The target was the HPr family phosphocarrier protein from Lacrimispora indolis.

Target sequence: MEAFNFKVRVPVGIHVRNALLLSQKTVHYQSNIALHKGNRVANAKKLMDIMILRVRCGDEILFIMEGPDEKEMLNGVREFCEKNL

Starting nanobody, numbered sequentially along the chain: EVQLVESGGGLVQPGGSLRLSCVGSGRTEIISSMGWYRQAPGQEPEFLARISRGGRTVYADSVKGRFTISRDLAKSTVYLQMDYLKPEDTAVYYCNALNMRYITSAWGQGTQVTVSS

Predicted structure:
């Protein structure tokens, strides 16, 4: 199990374009990934699940990753967030 | 299908300790990890700690070194040992169980922790 906290910096928050890019990044890996905002959880491989969270600029989010390539997924997700969120 | 019940909350003086327990029941075989969150009035819930079925732990920076998560797999129970408690630790503490295959979670009803003189 790997976990990664991130504070969203992009003014638009997570909306359709960057949510799609996030889901396309995460489906590359075999591991499962949950995205938490507050007490809500989404499958970060599913665009609609990510969109329903309504993540905004300044929100704290938590990724939990579990599977055979979870360390590689962590590195990829961390890089994605730093460059795009 | 999974029910969670927290216990062990209460009133404690600053610098004191508490041990919270969370007992899972129902379809506990589907639980991938269990964790603790807290929520103070007017704030978003805050992640504290999580332990996987394999025993791997993750802590929020805010509680690292003061809080310890542990489990008893046979009892489907997770514990949170909280040491050196401060007034800012006052909150309702919630247990969470996560299924990583379907990305679903269950929550307990919470236990109040109050740290004051």
């Amino acid at each position: 199990m790997e976990a990664f906290n991130f504070k969203v910096r992009v003014p638009v928050g997570i909306h359709v374009r960057n949510a799609l890019l996030l889901s396309q990044k995460t489906v590359h890996y075999q591991s499962n990934i949950a995205l938490h905002k507050g007490n809500r959880v989404a499958n970060a491989k599913k665009l609609m699940d990510i969109m329903i969270l309504r993540v905004r600029c300044g929100d704290e989010i938590l990724f939990i990753m579990e599977g055979p390539d979870e360390k590689e997924m962590l590195n990829g997700v961390r890089e994605f967030c730093e460059k795009n969120l | 299908e999974v029910q969670l019940v927290e216990s062990g909350g209460g009133l404690v003086q600053p610098g004191g300790s508490l041990r919270l327990s969370c007992v899972g029941s129902g379809r506990t075989e589907i639980i991938s990890s269990m964790g603790w969150y807290r929520q103070a009035p007017g704030q978003e819930p805050e992640f504290l700690a999580r332990i996987s079925r394999g025993g791997r732990t993750v802590y929020a920076d805010s509680v690292k070194g003061r809080f310890t998560i542990s489990r008893d797999l046979a009892k489907s129970t997770v514990y949170l040992q909280m040491d050196y408690l401060k007034p800012e630790d006052t909150a309702v503490y919630y247990c969470n169980a996560l299924n990583m295959r379907y990305i679903t979670s269950a929550w307990g009803q919470g236990t109040q922790v109050t740290v004051s003189s």

All the structures and binding effects that follow were predicted by computation, and none was measured.

We begin with R50M, in the binder's CDR2, where the arginine lay against target M1 and I64. In the model, the swap appeared to have no effect on binding. Methionine kept both contacts, while binder S33 settled against target M1 and binder L98 against target H36. Arginine's long hydrocarbon stem probably mattered more here than its charge. The starting design remained the parent, the one on which further swaps were made.

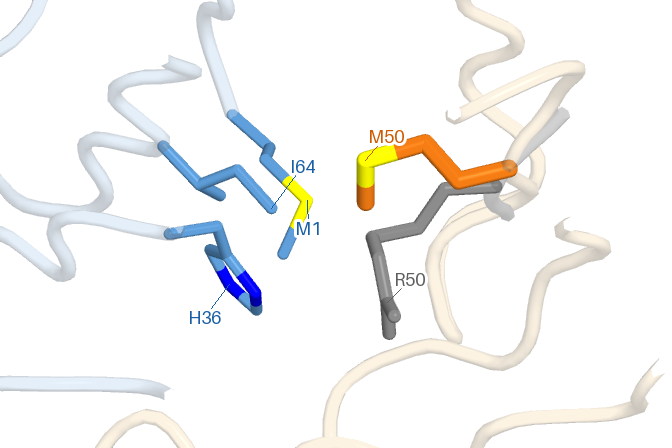
R50M near target M1, H36 and I64, with the old side chain in gray, the new one in orange and target residues in blue. Dashes in these pictures mark polar contacts in a single prediction; the discussion ignores those that don't recur across predictions.

Next came M100A, in CDR3. This methionine spread across target strand residues N32, I33, A34, I64, M65 and E66, and its backbone hydrogen-bonded to target N32. The variant was predicted to bind less avidly than the parent. Alanine retained only the contact with target E66, presumably because a methyl group could not cover the same surface. Methionine stayed.

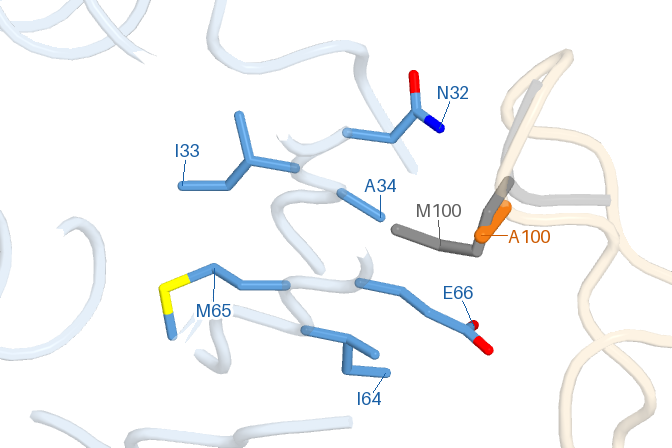
M100A with target N32, I33, A34, I64, M65 and E66.

Further along CDR3, I103V changed a residue that rested on target A34, A42 and N43. Computed affinity was similar to the parent's. Valine still reached target A34 and N43, although the A42 contact and the backbone hydrogen bond from binder M100 to target N32 disappeared. A smaller branched, nonpolar side chain seemed sufficient, but the swap was not adopted.

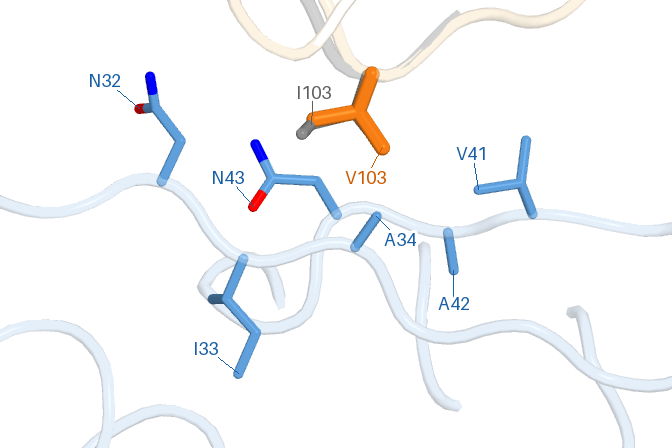
I103V with target residues including A34, A42 and N43.

In CDR1, S32T replaced a serine that just grazed target E66. The prediction showed essentially no change in binding. Threonine grazed the same glutamate, so there was apparently room for an extra methyl group and little for it to do. The parent was unchanged.

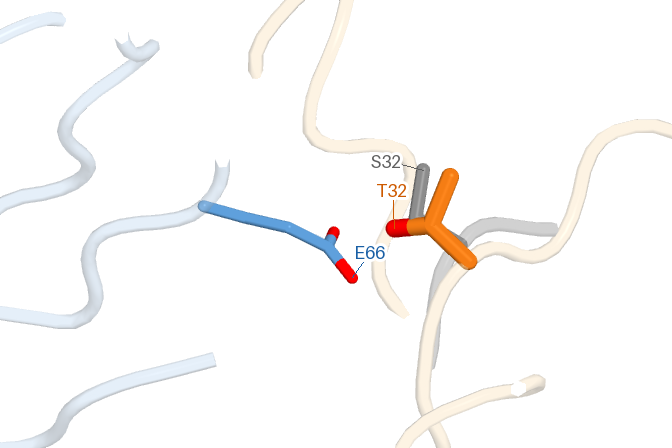
S32T beside target E66.

S52N+R56S altered CDR2. Binder S52 sat against target M1. Binder R56 hydrogen-bonded to the backbone of that methionine and formed salt bridges with target E2 and E70, but also lay near the positive charge of target K71.

This design was expected to bind more avidly, and it became the parent. Binder N52 kept the M1 contact and added a hydrogen bond to target E66. Binder S56 preserved the backbone hydrogen bond, shedding both the salt bridges and the like-charge encounter. Either the amide's longer reach or relief from repulsion could have helped, and since the swaps came together, neither can take the credit.

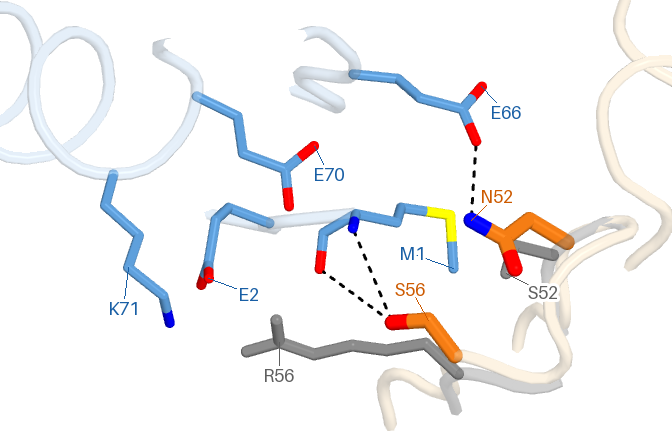
S52N+R56S with target M1, E2, E66, E70 and K71.

Then came I51H, at a CDR2 residue that only brushed target M1. Predicted affinity was far lower than the parent's. Histidine made no lasting target contact, and the hydrogen bonds from binder N52 to target E66 and from binder S56 to the target M1 backbone both vanished. Position 51 usually points into a nanobody's core, so a polar ring there may have unsettled the loop. Isoleucine was retained.

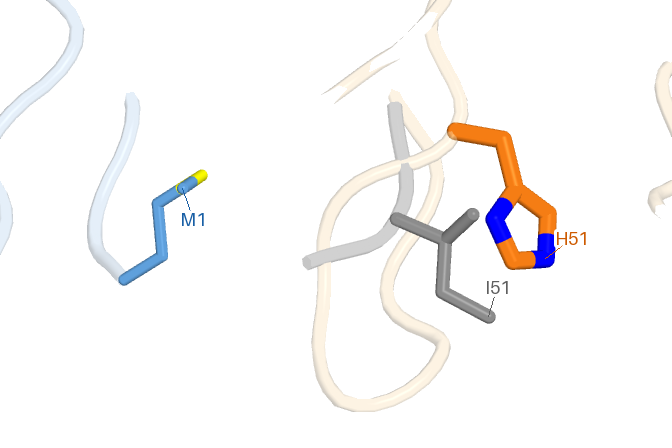
I51H near target M1.

M100R+I103G changed both the CDR3 methionine lying across the target strands and the isoleucine on target A34, A42 and N43. The pair appeared to impair modelled binding severely and was discarded. Arginine found no stable contact, and glycine merely skimmed target V41. Losing so much nonpolar contact was the likely cause, although this design could not divide the cost between the swaps.

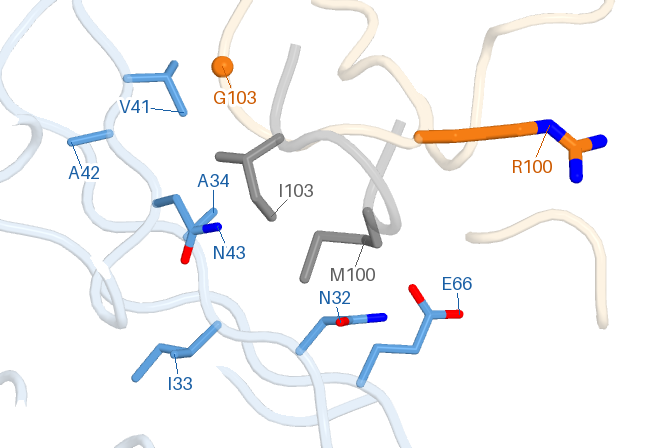
M100R+I103G with target N32, I33, A34, V41, A42, N43 and E66.

L98V shortened a CDR3 leucine that, in this parent, lightly touched target A34, H36, V41 and I64. The resulting binder was predicted to hold the target less tightly. Valine only grazed target H36. Framework Y37 of the binder picked up target L62, but binder S56 lost its hydrogen bond to the target M1 backbone. Leucine's extra reach probably helped fill the space between the proteins, and it stayed.

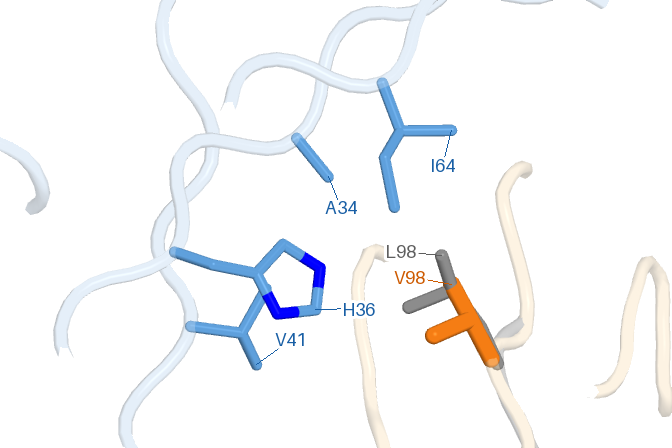
L98V with target A34, H36, V41 and I64.

M34L, in CDR1, involved a residue with no persistent contact with the target. Computed affinity was higher, and the swap was carried forward into a new parent. Leucine made no persistent contact either, so the contacts did not explain the gain. This position is normally buried in the nanobody, and a change in how the loops were supported is one possibility.

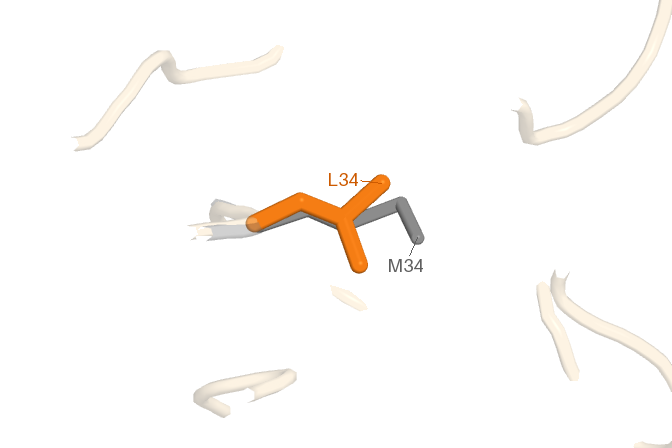
M34L, with no target residue close enough to be drawn.

S32K returned to the binder serine at the fringe of target E66. In the prediction, it greatly weakened binding. You might have expected a salt bridge, but lysine formed no steady contact at all. Binder L98 lost target A34 and binder M100 lost its hydrogen bond to target N32, although binder Y37 gained target L62. Perhaps a long, charged side chain disturbed CDR3 where a small one had fitted. Serine stayed.

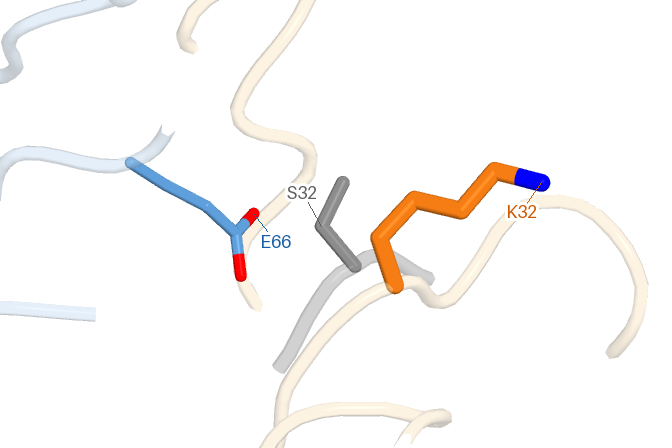
S32K beside target E66.

N52G+M100K replaced the binder asparagine that touched target M1 and hydrogen-bonded to target E66, together with the CDR3 methionine covering the strands. This binder was expected to bind far less avidly than the parent and was set aside. The model could not place it reliably, so there were no new contacts to read. Removing a polar anchor while putting a charge on a largely nonpolar patch may have been too much, but the separate costs remained unknown.

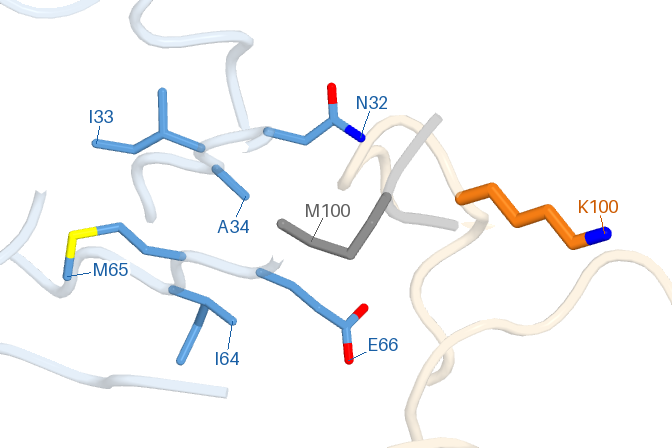
M100K from this variant, laid onto the earlier design's pose, with target N32, I33, A34, I64, M65 and E66.

With R50S, we revisited the binder arginine lying on target M1 and I64. Predicted affinity was lower, and arginine was kept. Serine lost target I64 and scarcely reached M1. Recall that methionine had been tolerated here in the starting design. Together, these results suggested that the position needed length and nonpolar surface, with the charge optional.

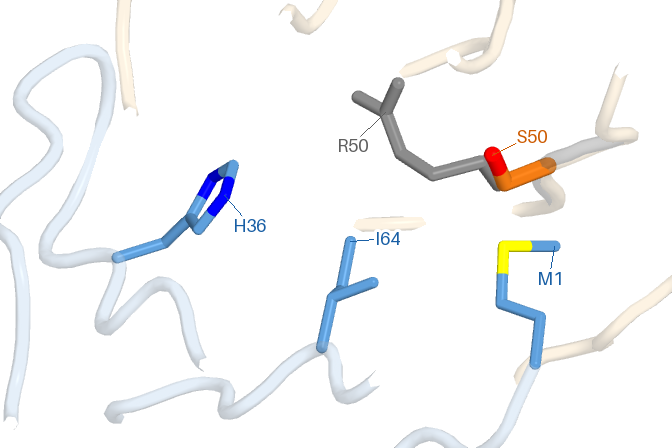
R50S with target M1, H36 and I64.

S33K+L98P combined a swap at a CDR1 serine just touching target M1 with one at the CDR3 leucine, which by now sat against target A34, H36 and I64. Modelled binding suffered badly, and the parent stood. No trustworthy arrangement of the complex emerged. Lysine might have crowded the interface, and proline might have distorted the base of CDR3 while giving up leucine's reach, but neither swap was tested alone.

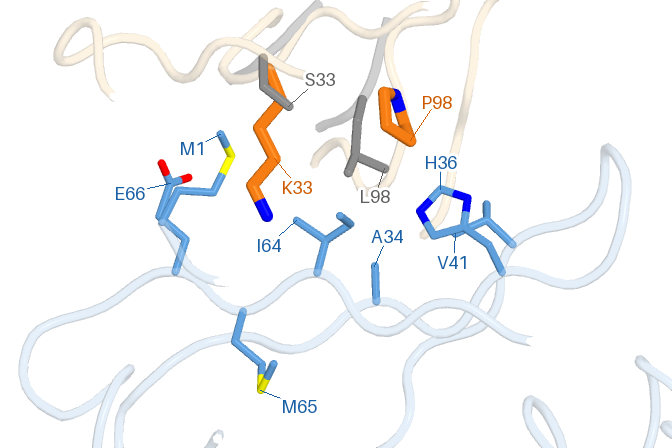
S33K+L98P laid onto the earlier design's pose, with target residues including M1, A34, H36 and I64.

I103S again changed the binder isoleucine resting on target A34, A42 and N43. The variant was predicted to bind less avidly and was dropped. Serine held only target N43. Binder M100 lost its hydrogen bond to target N32 and its contact with target E66, against which binder N52 now packed. Valine had lost that same hydrogen bond without a penalty, so the likelier problem was the missing nonpolar cover over target A34.

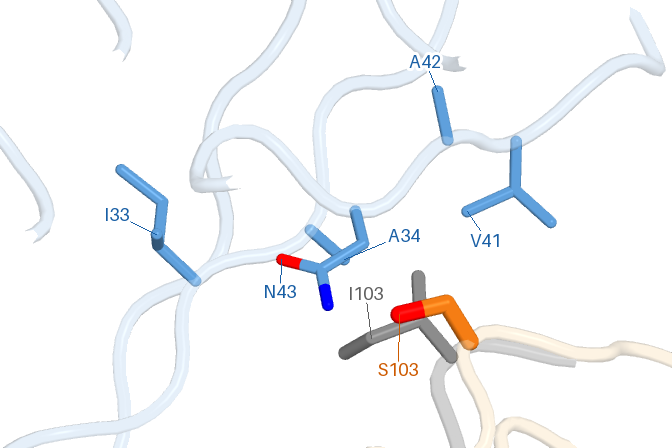
I103S with target I33, A34, V41, A42 and N43.

I51F put an aromatic ring in place of the CDR2 isoleucine that brushed target M1. Computed affinity fell below the parent's. Phenylalanine brushed the same residue, leaving the contacts no help in explaining the result. With both histidine and phenylalanine disfavored, the position seemed to suit isoleucine's shape better than a ring. Isoleucine remained.

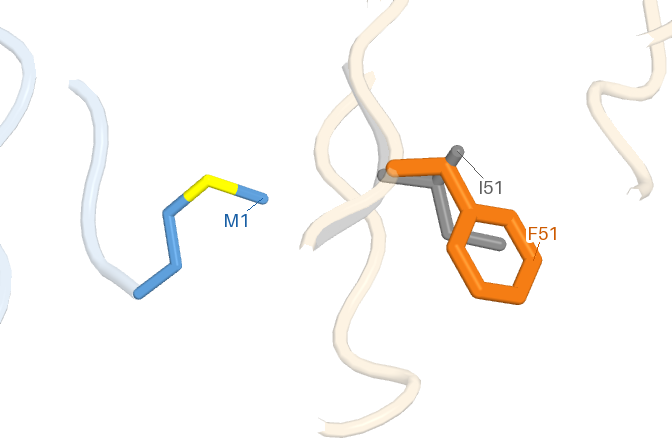
I51F near target M1.

S32N+M100R changed the binder serine beside target E66 and the binder methionine stretched over target N32 to A34 and I64 to E66. The combination appeared to impair predicted binding heavily and was not kept. The new asparagine did hydrogen-bond to target E66, but arginine made no lasting contact and the binder shifted. Binder R50 left target M1 and I64, and binder L98 left target A34. Binder P45, S56 and V58 gained contacts with target N39, M1 and I64, respectively. Every design with a positive charge at position 100 had fared very poorly, which cast suspicion on arginine, though each had carried another swap too.

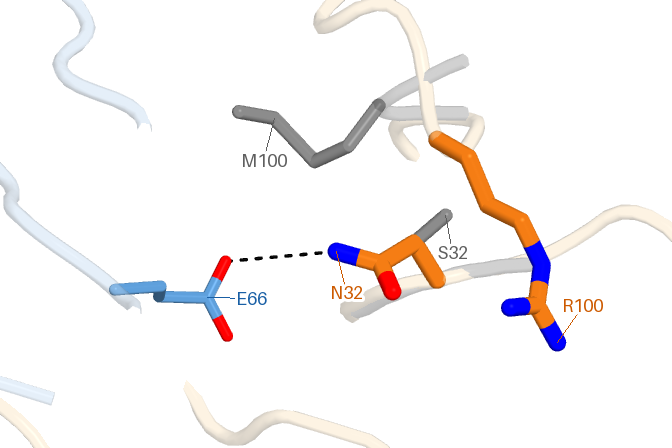
S32N+M100R near target E66, with the old binder laid onto the new pose.

S105Q lengthened a CDR3 serine that only just reached target V41. This binder was expected to bind more avidly than the parent, and it took the parent's place. Glutamine lay against target V41 and hydrogen-bonded to the backbone of target N39. Framework P45 of the binder also gained target N39, while binder Y37 lost its hydrogen bond to target H36. Glutamine probably suited this spot because its stem could cover the valine while its amide reached the target's loop.

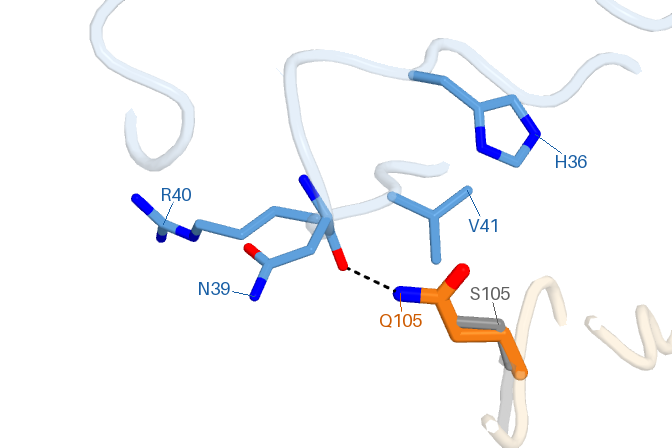
S105Q with target H36, N39, R40 and V41.

That was the best design overall. It carried M34L+S52N+R56S+S105Q and was predicted to bind far better than the starting nanobody, with a confidently modelled interface.

Final sequence: EVQLVESGGGLVQPGGSLRLSCVGSGRTEIISSLGWYRQAPGQEPEFLARINRGGSTVYADSVKGRFTISRDLAKSTVYLQMDYLKPEDTAVYYCNALNMRYITQAWGQGTQVTVSS

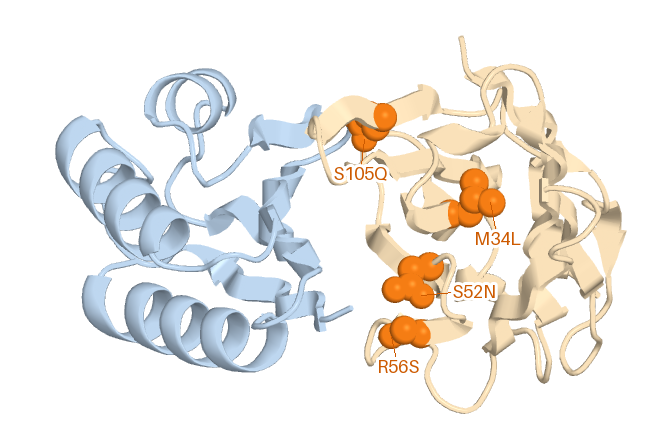
The whole final complex, with the target in pale blue, the binder in pale orange and the side chains that differ from the start as orange spheres.

So what did this target want from a binder? The predictions favored nonpolar cover across its strands, around target A34 and I64. That meant a long side chain such as methionine at binder position 100, leucine's reach at 98, and isoleucine or valine at 103. Binder position 50 needed a long stem, from arginine or methionine, to lie on target M1 and I64. Binder F47 on target L62 and binder V58 on target M1 to A3 extended that surface, although neither was varied.

Around the edges, the predictions favored neutral polar groups: binder N52 toward target E66 and S56 toward the target M1 backbone, tested as a pair, and binder Q105 toward the backbone of target N39, in a loop also held by binder P45 and W107. Behind the interface, they favored binder L34 and I51, and they tolerated serine or threonine at binder position 32.

They argued against cutting binder positions 50 or 103 down to serine, 98 to valine or 100 to alanine, and against a ring at 51 or lysine at 32. A positive charge at 100, and lysine at 33 with proline at 98, also looked unfavorable, on evidence from combined swaps only.